# Mutating a minibinder against a DUF596 domain-containing protein

The starting design is a 78-residue minibinder that sets its second helix and several strands against an acidic, partly aromatic surface of its target, a DUF596 domain-containing protein. All structures and effects described here are computed predictions, not measurements.

Target sequence: MLTSQEYNRIKTYSEFGSFYLLWGQCFPASSEVSNYSYEENKKIFFEVLNKLLKDGYLKLHKKGVLLKGSIDKQIQKFYMAFPNTEEDMEDGLWFYFDDCPAEPAWLKKDGTIEFC

Starting design: MFVMAKVLKAERVGNLLYLELLINGKRYEVDADLSVSEFANVSLEDIVRYVSEVPGGVFYFLYEAKKSGDYFARRIDR

The binder's I23, N24, K26 and Y28 surround target E90. Along helix 2, binder V58, F59 and L62 cover a patch that includes target L93 and Y96, while binder K66 forms a salt bridge with target E103. In strand 4, binder A73 pairs its backbone with that of target D98. This design is the current lead until a candidate outranks it.

## N to D at position 24

In silico, N to D at position 24 should lower affinity for the target. The binder's loop asparagine hydrogen-bonds to target E90, whereas the aspartate candidate cannot be placed reliably. Repulsion between neighbouring carboxylates is a plausible cause. N24 stays.

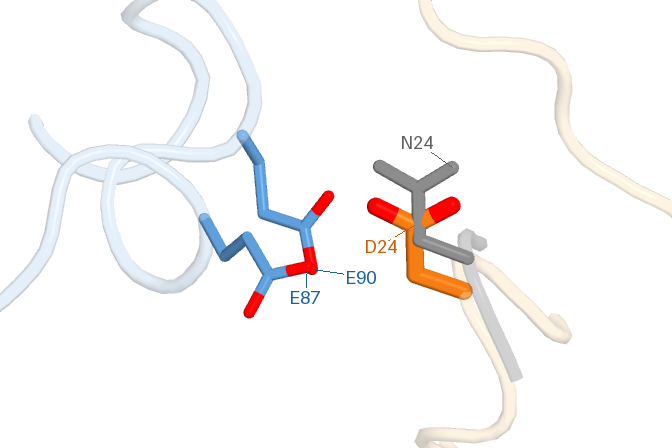
N to D at position 24, with the old side chain gray, the new one orange, and target E87 and E90 blue. These views use one predicted model apiece and draw its polar contacts as dashes; some don't hold up in repeat predictions, and the text doesn't count them.

## L to V at position 62

Predicted binding after L to V at position 62 is about the same. Either side chain reaches target Y96 from helix 2, so the shorter one seems sufficient. Elsewhere, binder R75 gains a salt bridge to target D88, and binder K66 loses its hydrogen bond to the target's C116 backbone. The current lead keeps L62.

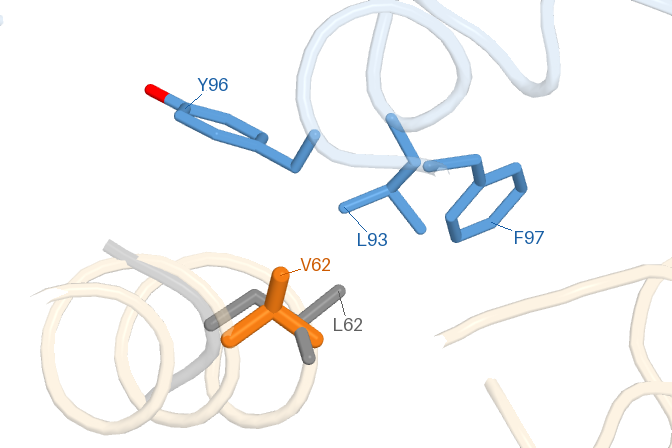
L to V at position 62, beside target L93, Y96 and F97.

## A to K at position 73

The candidate with A to K at position 73 is predicted to bind the target far worse. The alanine in strand 4 lies against target F97 and shares a backbone hydrogen bond with target D98. With lysine, no dependable binding arrangement emerges, perhaps because such close backbone pairing leaves no room for a long, charged side chain. A73 stays.

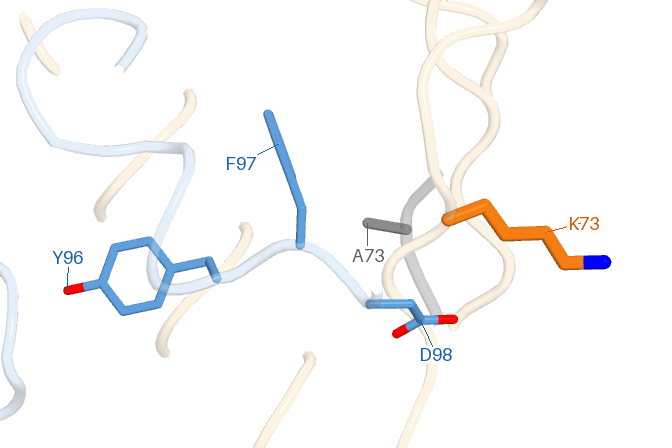
A to K at position 73, laid onto the earlier design's pose, with target Y96, F97 and D98.

## I to V at position 23

With I to V at position 23, the binder's modelled hold on the target is essentially unchanged. This strand 2 residue keeps its contact with target L93 but loses E90, against which binder K26 also stops packing. New contacts from binder L62 to target L93 and binder Y63 to target Y96 may compensate. I23 stays.

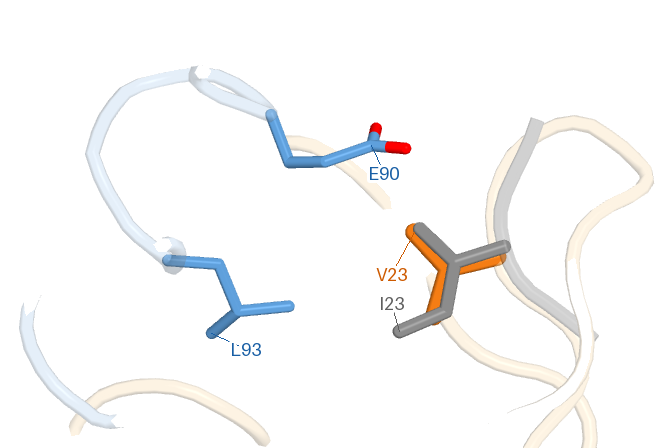
I to V at position 23, near target E90 and L93.

## F to Y at position 59

Set against the current lead, the candidate with F to Y at position 59 is predicted to be a stronger binder. The helix 2 ring still rests against target Y20, D91 and L93, though no longer G92, and now hydrogen-bonds to the side chain and backbone of D91. Tyrosine plausibly suits this site by adding a hydroxyl at the polar edge of a hydrophobic patch. Elsewhere, binder F72 meets target K63 and binder V3 leaves target E90. This candidate becomes the current lead.

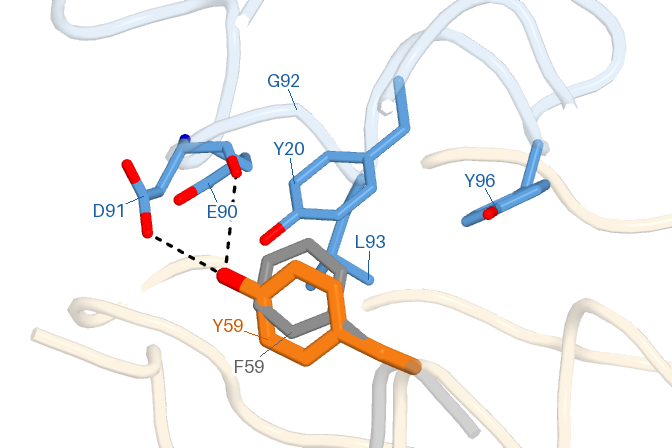
F to Y at position 59, among target Y20, E90, D91, G92, L93 and Y96.

## Y to R at position 28

For Y to R at position 28, the direction of predicted binding is sharply downward. The strand 3 tyrosine hydrogen-bonds to target E90 and lies against both E90 and F97, while the arginine candidate's placement is uncertain. A positive charge might seem suited to this acidic surface, but it apparently cannot replace the fit of the ring. Y28 stays.

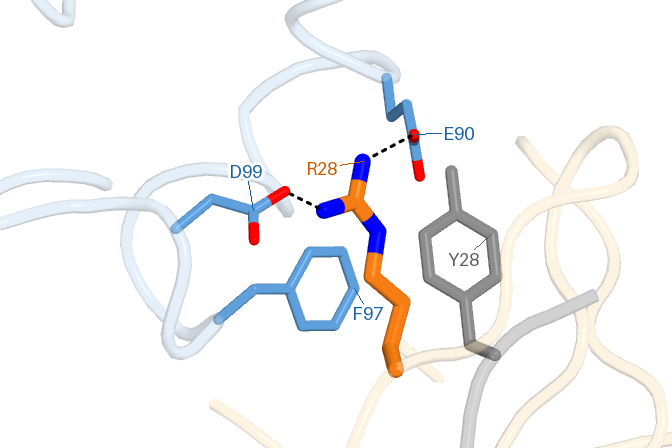
Y to R at position 28, with target E90, F97 and D99.

## F to S at position 72

In silico, F to S at position 72 should raise affinity for the target. The phenylalanine in strand 4 leans on target K63 and D98, and serine trades that packing for a hydrogen bond to D98. A small hydroxyl side chain is probably a better partner for the carboxylate. The gain comes even though binder I23 loses target L93 and binder Y59 loses its bond to the target's D91 backbone. S72 is carried forward.

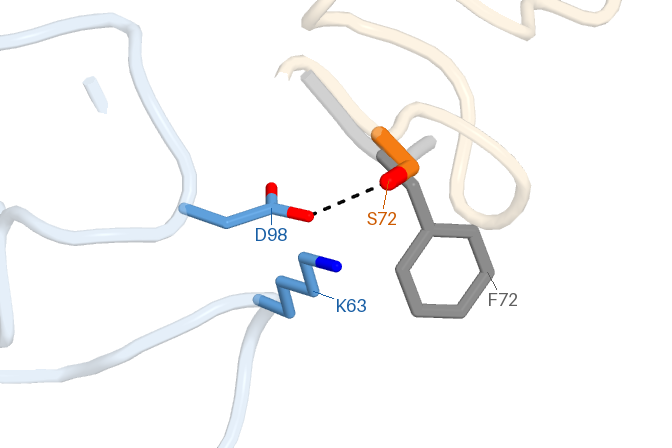
F to S at position 72, beside target K63 and D98.

## S to Y at position 72

Binding after S to Y at position 72 is expected to be weaker. Tyrosine touches target D98 without hydrogen-bonding to it, and the return of the binder's I23 and Y59 contacts just described does not make up the difference. Both rings rank below serine here, which suggests that the hydroxyl needs to sit close to the strand. S72 stays.

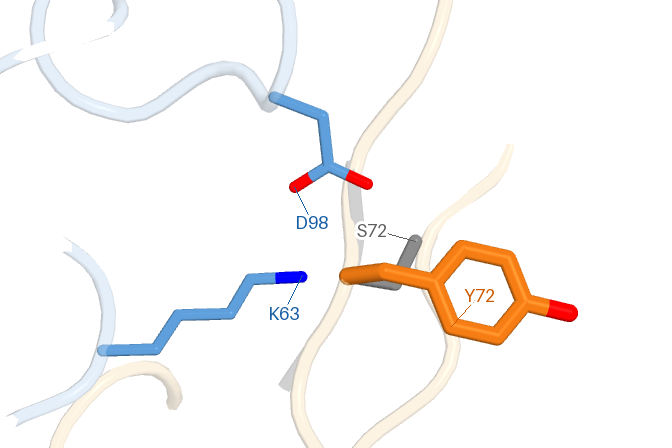
S to Y at position 72, beside target K63 and D98.

## V to N at position 36

The candidate with V to N at position 36 is predicted to bind the target better. Neither residue makes a steady target contact from this loop, although binder Y63 now reaches target S18. The contacts do not clearly explain the gain, which may be indirect. N36 joins the current lead.

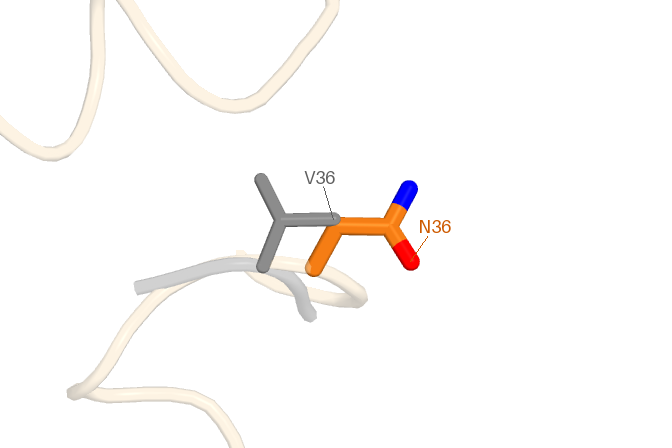
V to N at position 36, with no target residue close enough to be drawn.

## I to Y at position 23

With I to Y at position 23, the binder's modelled hold loosens greatly. Isoleucine in the current lead touches target E90, and tyrosine adds contact with target L93 and a hydrogen bond to target D91, while binder V3 loses D91. These contacts alone do not explain so large a drop. Since valine is tolerated, the ring may be too bulky for this part of strand 2. I23 stays.

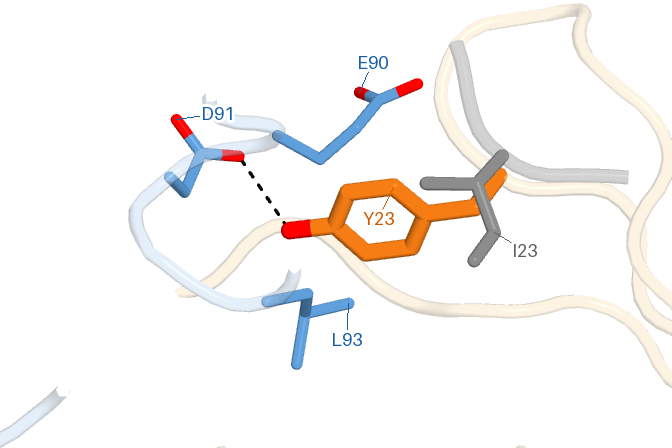
I to Y at position 23, near target E90, D91 and L93.

## R to K at position 74

Set against the current lead, the candidate with R to K at position 74 is computed to be a roughly equivalent binder. Both residues only graze target D98 from strand 4, and both are positive, so little seems to change. R74 stays.

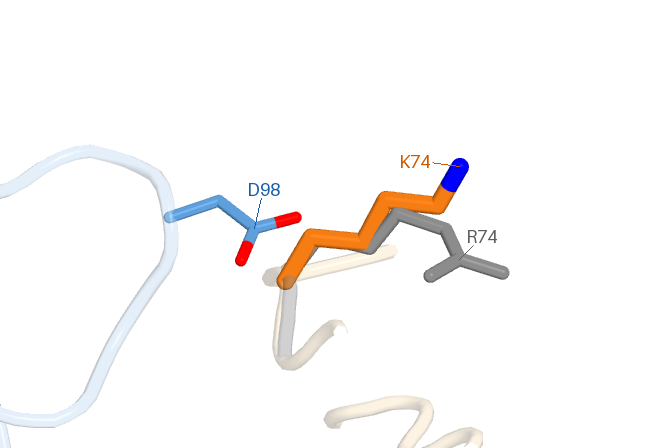
R to K at position 74, next to target D98.

## K to E at position 26

For K to E at position 26, predicted binding moves steeply downward. The strand 3 lysine lies along target E90 and forms a salt bridge with it, whereas glutamate hardly reaches it. Reversing the charge likely turns attraction into repulsion, and renewed contact between binder I23 and target L93 does not offset the loss. K26 stays.

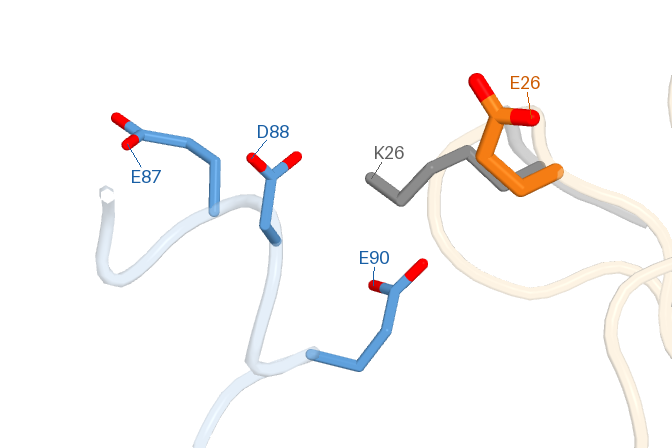
K to E at position 26, with target E87, D88 and E90.

## Y to S at position 63

In silico, Y to S at position 63 should lower affinity for the target. The helix 2 tyrosine spans target S18 and Y96, while serine touches only Y96. Binder I23 regains target L93, and binder Y59 adds hydrogen bonds to the target backbone at E90 and D91, but losing the broad ring surface appears to matter more. The binder keeps Y63.

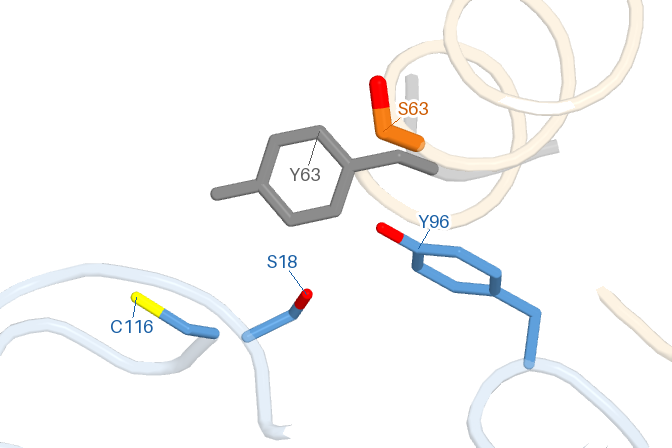
Y to S at position 63, near target S18, Y96 and C116.

## Y to H at position 63

Predicted binding after Y to H at position 63 is about the same. Histidine also gives up target S18, but it rests against target Y96 and hydrogen-bonds to it. Taken with the serine result, this suggests that S18 is dispensable when a ring engages Y96 well. The current lead is unchanged.

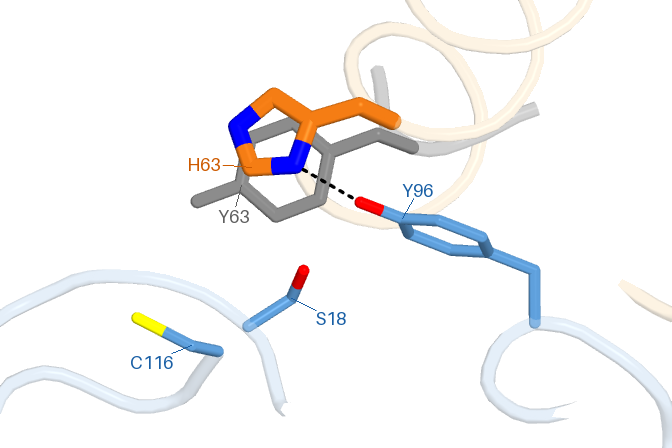
Y to H at position 63, near target S18, Y96 and C116.

## M to K at position 1

The candidate with M to K at position 1 is expected to bind about equally well. Either residue only brushes target D91 from the binder's N-terminal loop, probably too loosely for the added charge to matter. M1 stays.

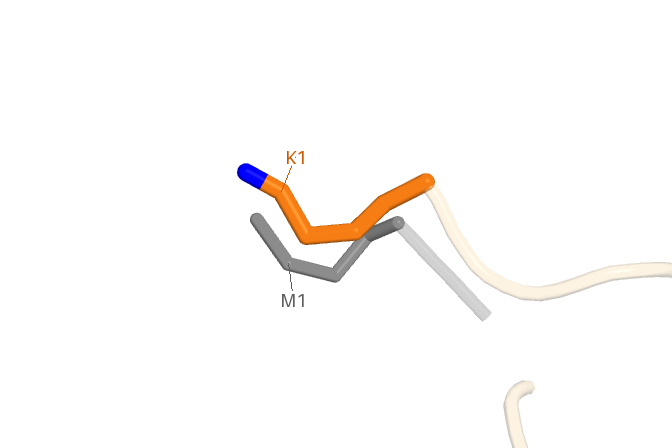
M to K at position 1, with no target residue close enough to be drawn.

## V to L at position 58

With V to L at position 58, the binder's modelled hold tightens. In the current lead, this helix 2 valine scarcely reaches target L93. Leucine, a carbon longer, settles against it and plausibly fills a hydrophobic gap. Binder K26 also gains a salt bridge to target D88, while binder Y28 loses its hydrogen bond and packing with target E90. L58 is kept.

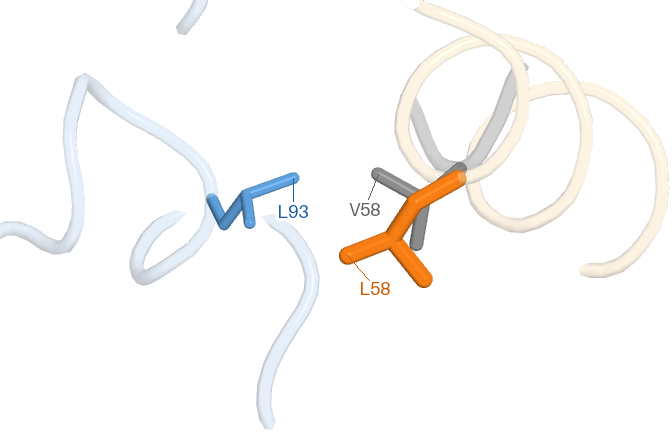
V to L at position 58, beside target L93.

## The resulting design

The best design overall carries V to N at position 36, V to L at position 58, F to Y at position 59 and F to S at position 72. It is predicted to bind far better than the starting design, and its interface is modelled with confidence.

Final sequence: MFVMAKVLKAERVGNLLYLELLINGKRYEVDADLSNSEFANVSLEDIVRYVSEVPGGLYYFLYEAKKSGDYSARRIDR

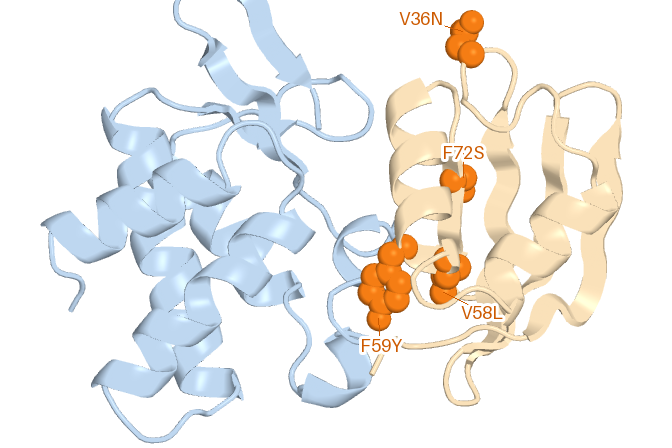
The final complex, with the target pale blue, the binder pale orange, and side chains that differ from the start as orange spheres.

## What this target wants from a binder

The predictions favor hydrophobic cover from helix 2 over target L93 and Y96, with hydrogen bonds at its edge. On the binder, that means leucine at 58, tyrosine at 59 to bond with target D91, leucine or valine at 62, and a ring such as tyrosine or histidine at 63.

Around target E90, they favor the binder's neutral N24, positive K26 and a modest aliphatic residue at 23, with Y28 against target F97. Along strand 4, they favor small residues: serine at 72 to bond with target D98, and alanine at 73 where the backbones pair. Binder K66, K67 and R78 form salt bridges with target E103, E114 and D99 respectively, though no candidate tests them. Asparagine at binder position 36 is favored for unclear reasons.

The binder changes to avoid are acids at 24 or 26, large rings at 23 or 72, serine at 63, arginine at 28 and lysine at 73. Even on this acidic target, the predictions suggest that added positive charge is no substitute for a side chain that fits.